The binder covers a surface of the UPF0225 protein FA014_17135, from Micrococcales, where a helix and several strands present aromatic and aliphatic side chains, bordered by loops rich in aspartate. It is a 64-residue minibinder that reaches this surface mainly through its third helix and C-terminal tail. Every structure and binding outcome here is a computed prediction, with nothing measured.

Target sequence: MHPARDAERAPRGNPAAPGPTGRADTGPVPTPTRCPCLSGLPYDECCGPLHRRERTAPTAEALMRSRYSAFAVGDAGYLLATWHPATRPASLDLDDTTAWRRLDVLATDGGGPFDTTGTVEFRASYSDPGGRGSLHEVSRFVREDGAWTYVDGSIDPGRD

Starting binder: MSREERIVLAFIYELKNSDKTSKQIIKEFLKENKKLLGEEEYKRVKKRLYQVYRAFEMQNYIRI

All changes are to the binder. Each design is compared with the reference, the best design up to that point.

## Design 1: I64F

I64F ranks far better than the start and becomes the reference. The binder's terminal Ile64 sits against target Met64, Arg67, Tyr68, Phe71 and Phe122. Phenylalanine keeps these neighbours and also reaches target Trp100, Ala124 and Leu135, though a backbone hydrogen bond to Glu137 goes. The larger ring probably fills this aromatic pocket more completely. Elsewhere, binder Gln51 gains a hydrogen bond to the backbone of target Gly130.

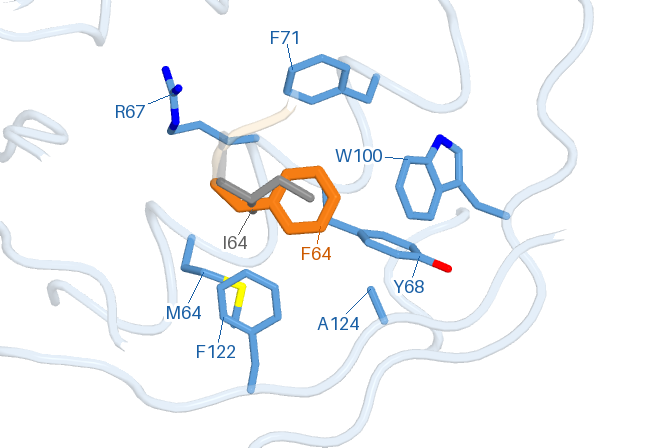
I64F, with the old side chain gray, the new one orange, and target residues including Tyr68, Phe71 and Trp100 blue. Dashes in these pictures mark polar contacts in a single prediction; some don't hold up in repeat predictions, and the text doesn't count them.

## Design 2: Y50W

With Y50W, the design ranks worse. Binder Tyr50, on the third helix, rests on target Thr97 and Pro129, and tryptophan adds Gly130. However, binder Lys47 loses Gly130, and Lys23 switches its salt bridge from target Asp93 to Asp96. The bulkier ring may disturb its surroundings more than the added contact is worth.

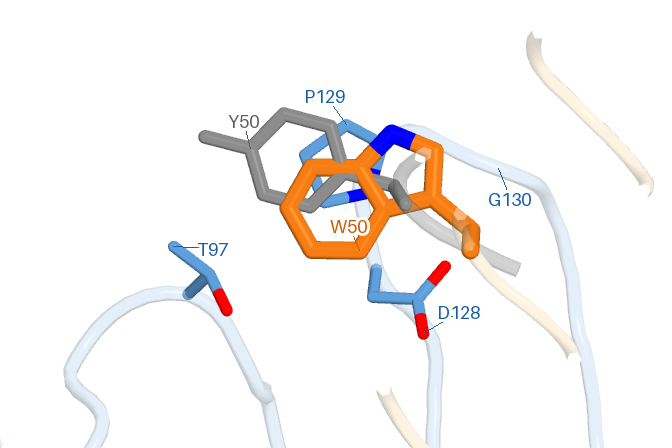
Y50W beside target Thr97, Asp128, Pro129 and Gly130.

## Design 3: Q24K

Q24K leaves the ranking about the same, so the reference stays. Neither glutamine nor lysine at this second-helix position keeps in contact with the target, which likely explains why the extra charge matters little.

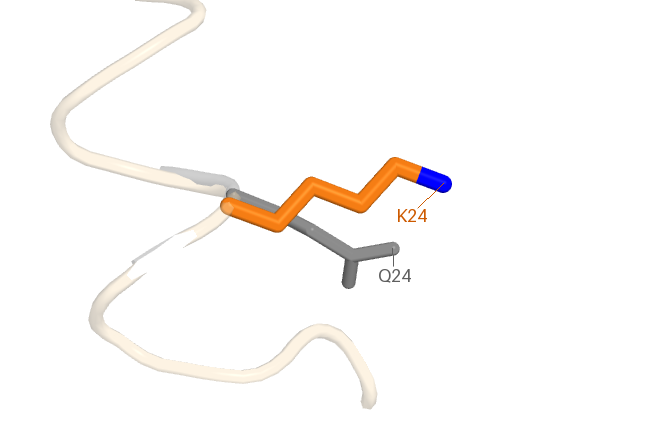
Q24K, with no target residue close enough to draw.

## Design 4: R63P

R63P ranks far worse. In the reference, binder Arg63 forms a salt bridge with target Glu137, hydrogen-bonds to Tyr150 and lies against Trp83 and Ile155, while its backbone bonds to target Arg67. Proline lacks the reach and charge, and it restricts the tail's backbone. The variant cannot be placed reliably on the target, so its own contacts are unknown.

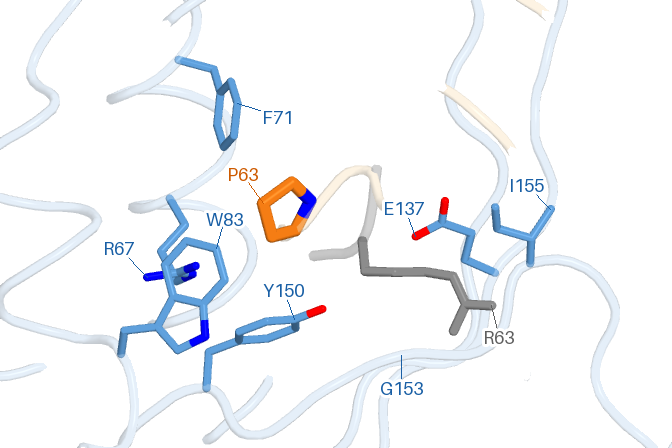
R63P among target Arg67, Trp83, Glu137 and Tyr150.

## Design 5: Y50D

The Y50D design also ranks far worse, with no dependable binding mode. Aspartate removes the ring that covers target Thr97 and Pro129. It also brings negative charge toward loops carrying target Asp95 and Asp128, so lost packing and repulsion are both plausible causes.

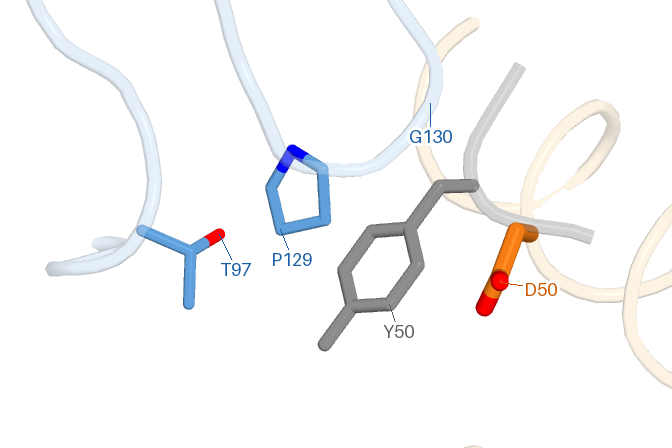
Y50D near target Thr97, Pro129 and Gly130.

## Design 6: K23H+E57L+I62F+R63D

Together, K23H+E57L+I62F+R63D rank far worse, and the placement is uncertain. In the reference, binder Lys23 pairs with target Asp93, Glu57 sits near the similarly charged Asp95, and Ile62 touches Phe71 and Trp100. Replacing binder Arg63 with an acid near target Glu137 could outweigh any relief from neutralising Glu57, but the changes cannot be separated.

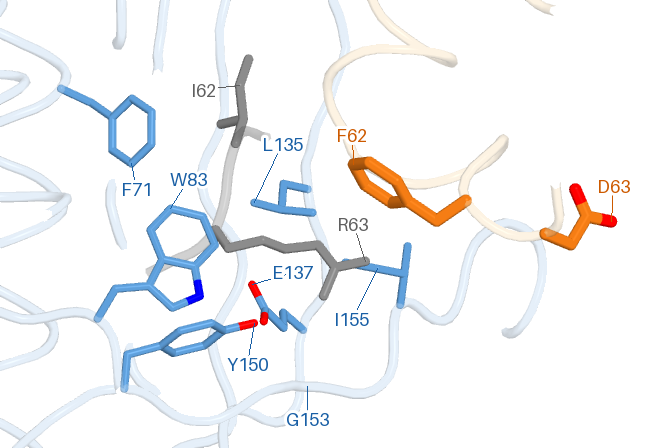
R63D and I62F laid onto the earlier pose, near target Phe71, Trp83 and Glu137.

## Design 7: R63F

R63F ranks far worse and yields no trustworthy complex. A phenyl ring might suit target Trp83 and Tyr150, but it cannot replace arginine's salt bridge to Glu137 or its side-chain hydrogen bonding. Taken with proline, this suggests that the site needs the charged, polar tip as well as bulk.

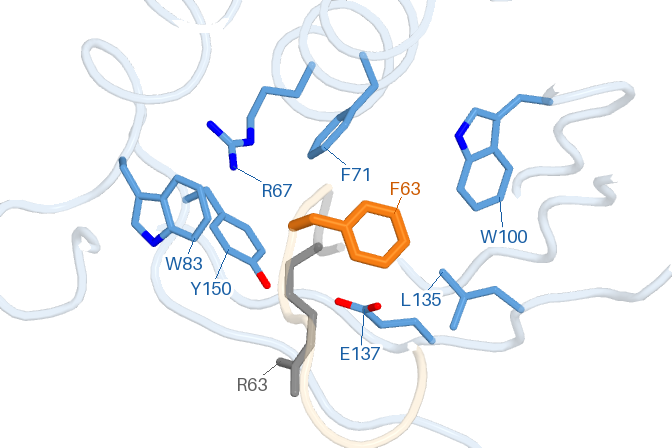
R63F among target Trp83, Glu137 and Tyr150.

## Design 8: K27E

K27E ranks better and is carried into the new reference. This second-helix position has no lasting target contact as lysine or glutamate, so the contacts don't explain the gain. An effect on the binder's own helix or charge balance is possible.

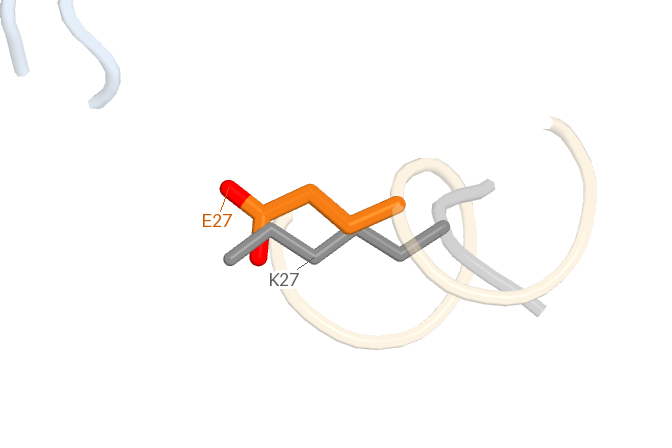
K27E, with no target residue within drawing range.

## Design 9: Y50W

Tried on the reference containing Glu27, Y50W ranks far worse. Tryptophan again adds target Gly130 to Thr97 and Pro129, and binder Lys23 again finds target Asp96. This time, binder Thr21 and Lys23 lose contacts with target Asp93. In these surroundings, the larger ring seems to unsettle the neighbouring edge of the interface.

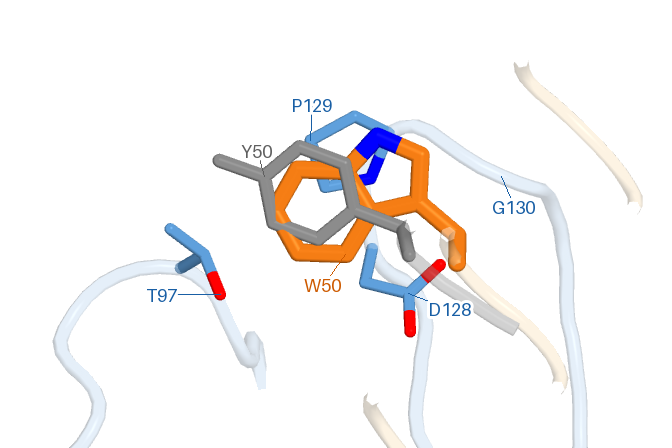
Y50W with target Thr97, Asp128, Pro129 and Gly130.

## Design 10: Y50R

Y50R ranks far worse, leaving the binder's position unresolved. A positive charge might seem suited to the target's acidic loops, but binder Tyr50 rests on uncharged Thr97 and Pro129. Since aspartate also does poorly, a ring probably matters more here than either charge.

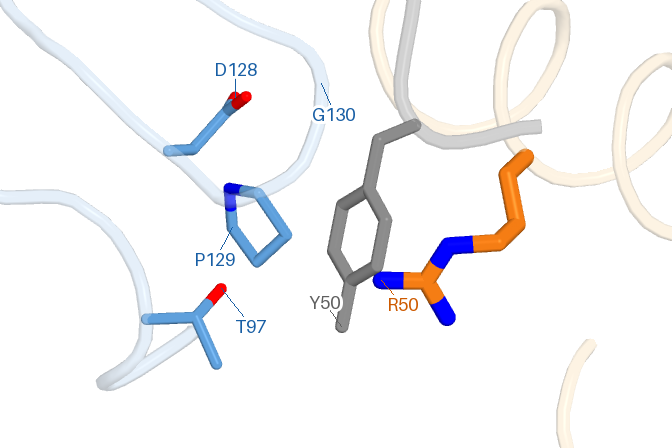
Y50R near target Thr97, Asp128 and Pro129.

## Design 11: G38D

The ranking is essentially unchanged by G38D, which is not kept. This binder loop position makes no consistent target contact before or after, and it apparently tolerates an acidic side chain.

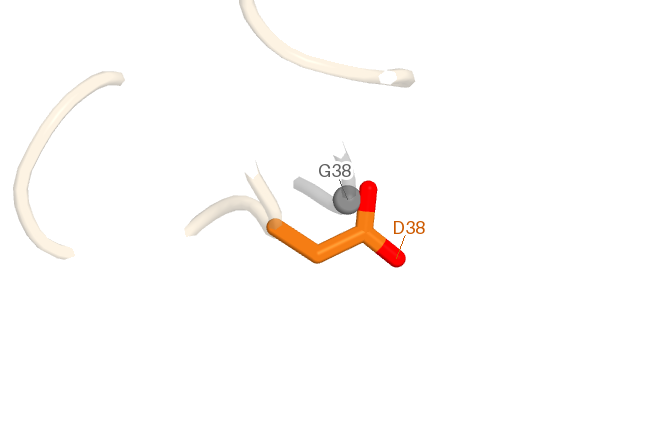
G38D, with no target residue near enough to show.

## Design 12: K46L+R54K+Y61W+F64Y

K46L+R54K+Y61W+F64Y ranks far worse, without a reliable model of the complex. Binder Lys46 only grazes target Pro129, but Arg54 bridges target Asp95 and Asp128, hydrogen-bonds to Thr97 and Thr98, and leans on Tyr126. Lysine keeps the charge with less hydrogen-bonding capacity. The set also enlarges binder Tyr61, beside target Pro89 and Leu92, and adds a hydroxyl to the pocket-filling Phe64. Any of these could contribute.

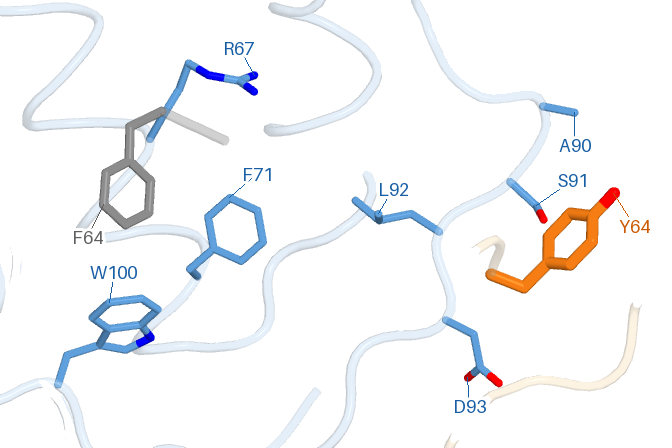
F64Y laid onto the earlier pose, with target Arg67, Phe71, Leu92 and Trp100.

## Design 13: Y50F+R54E+I62M+R63E

The combination Y50F+R54E+I62M+R63E ranks far worse and has no convincing placement. Binder Arg54 and Arg63 both become acids where they had paired with target carboxylates, making repulsion a likely cause. That prevents any separate judgement of the milder Phe50 and Met62.

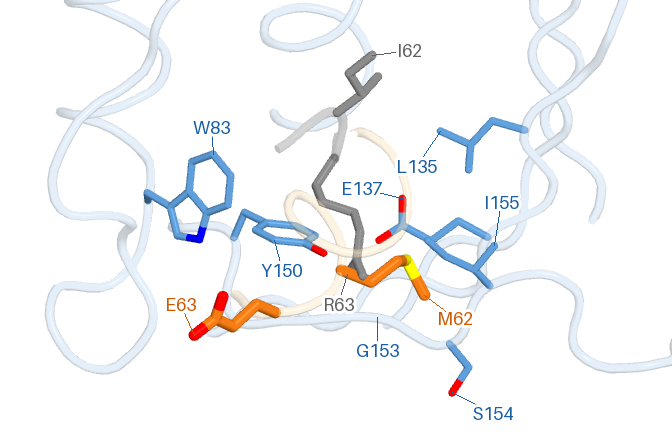
R63E and I62M laid onto the earlier pose, near target Trp83, Leu135 and Glu137.

## Design 14: Y53E+R54K+Q59L+R63Y

Y53E+R54K+Q59L+R63Y ranks far worse, again with uncertain geometry. Binder Tyr53 hydrogen-bonds to target Asp95, which glutamate would tend to repel, while Gln59 only brushes target Ile155. Both arginines are replaced too, so several polar interactions are at risk and no single change can be blamed.

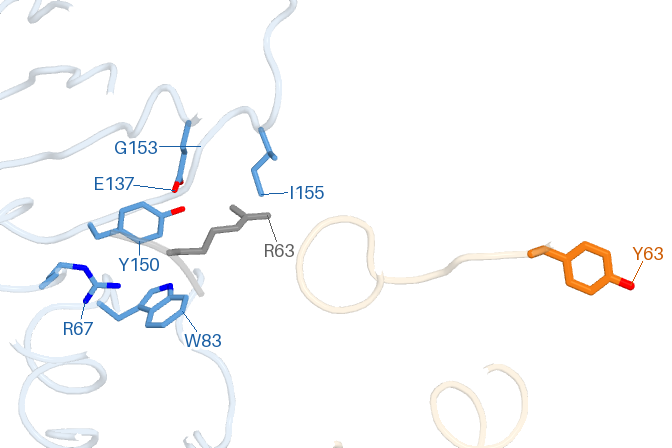
R63Y laid onto the earlier pose, among target Trp83, Glu137 and Tyr150.

## Design 15: T21S

T21S ranks about level with the reference and is not adopted. Serine in this binder loop keeps threonine's hydrogen bond and contact with target Asp93, suggesting that the methyl group is dispensable. Binder Lys23 loses a hydrogen bond to the backbone of target Leu94 at little apparent cost.

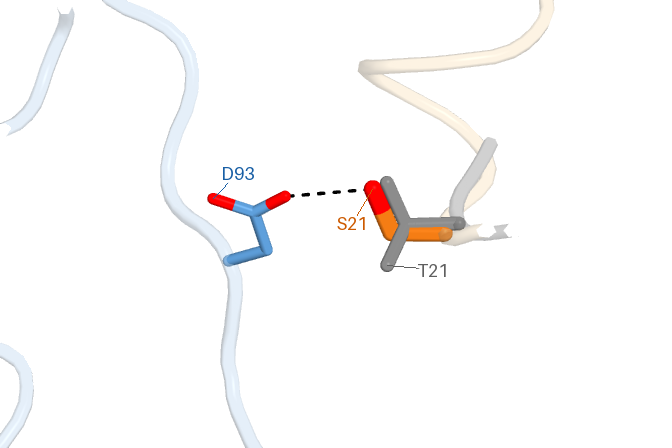
T21S beside target Asp93.

## Design 16: K47R+Y50W+E57D+I62L

K47R+Y50W+E57D+I62L ranks far better, and all four changes enter the reference. Binder Arg47 still touches target Gly130, Asp57 remains near Asp95, and Leu62 keeps Phe71 and Trp100. Binder Trp50 adds target Asp95 to Thr97 and Pro129, whereas on its own it added Gly130. The binder's contacts with target Asp93 survive, and Lys23 gains contact with target Leu94.

The accompanying changes may let tryptophan settle differently, but this comparison cannot assign the gain to any one of them.

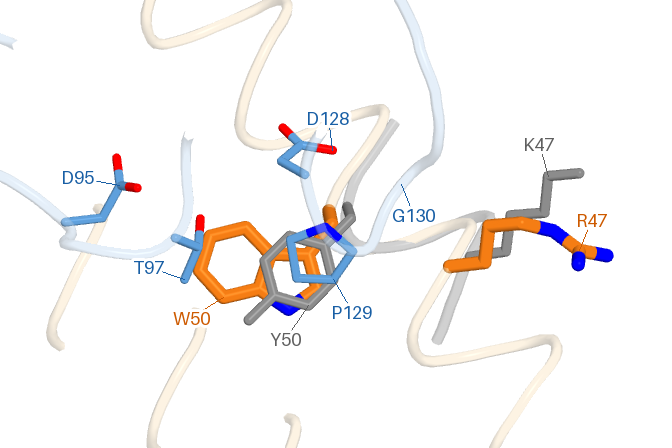
Y50W and K47R near target Asp95, Thr97, Pro129 and Gly130.

## Design 17: R54Q+M58N+L62V+F64Y

With R54Q+M58N+L62V+F64Y, the design ranks far worse and cannot be positioned with confidence. Glutamine removes binder Arg54's charge, and asparagine puts a short polar group where Met58 lies on target Tyr126 and Leu135. In the tail, valine shortens Leu62 and tyrosine makes Phe64 more polar. Both salt bridging and hydrophobic packing probably suffer, in unknown proportions.

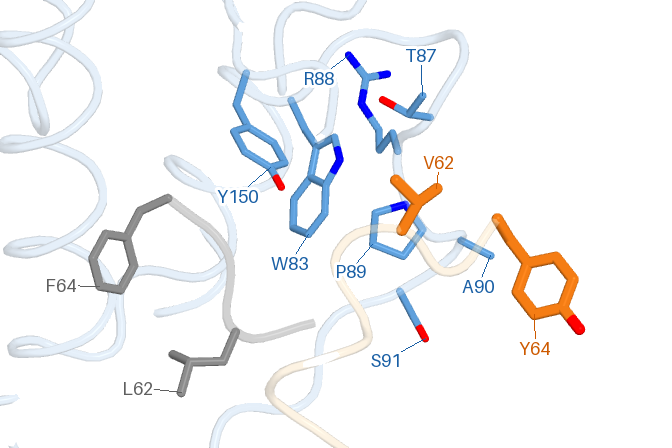
F64Y and L62V laid onto the earlier pose, with target Trp83, Pro89 and Tyr150.

## Design 18: L62I

Reverting with L62I ranks far worse, and the predicted placement becomes unreliable. Binder Leu62 nestles against target Phe71 and Trp100, as isoleucine did in earlier references, so contact partners alone don't explain the drop. Isoleucine branches closer to the backbone and may fit poorly alongside the other recent changes. Leucine matters in this background, though it was never introduced alone.

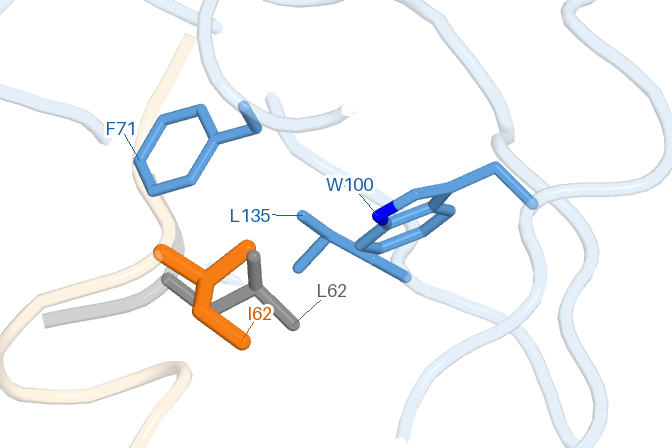
L62I beside target Phe71, Trp100 and Leu135.

## The resulting binder

Design 16 is the best overall. It carries K27E+K47R+Y50W+E57D+I62L+F64 in place of Ile64, ranks far better than the start, and has a confidently predicted interface.

Final binder: MSREERIVLAFIYELKNSDKTSKQIIEEFLKENKKLLGEEEYKRVKRRLWQVYRAFDMQNYLRF

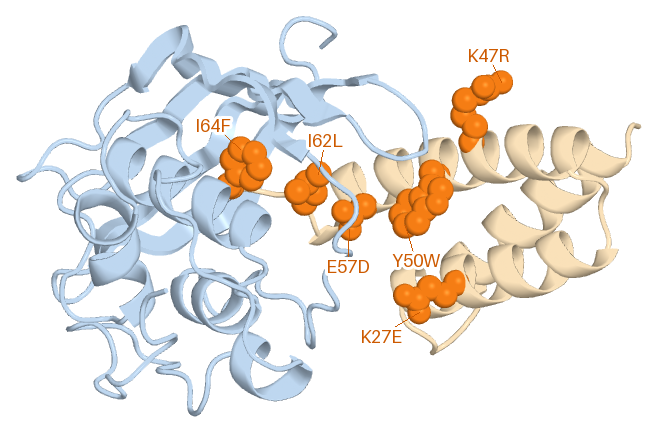
The whole final complex, with the target pale blue, the binder pale orange and side chains that differ from the start as orange spheres.

The predictions favor a tail that combines hydrophobic fit with a well-placed charge. Binder position 64 prefers phenylalanine to isoleucine in the pocket lined by target Tyr68, Phe71, Trp100 and Phe122, and position 62 prefers leucine in the final background. Position 63 calls for arginine, reaching target Glu137 and Tyr150, since every design replacing it ranks far worse.

On the third helix, the models favor keeping binder Arg54 between target Asp95 and Asp128, supported by Tyr53, Met58 and Tyr61, although these positions were changed only in groups. Binder position 50 wants an aromatic ring over target Thr97 and Pro129, with tryptophan favored only alongside its companion changes. At the edge, either threonine or serine at binder position 21 serves target Asp93.

The predictions argue against either charge at binder position 50, proline or phenylalanine at 63 and, more tentatively, acids in place of the salt-bridging arginines. They also warn against assuming that leucine and isoleucine are interchangeable beside this target's aromatic pocket.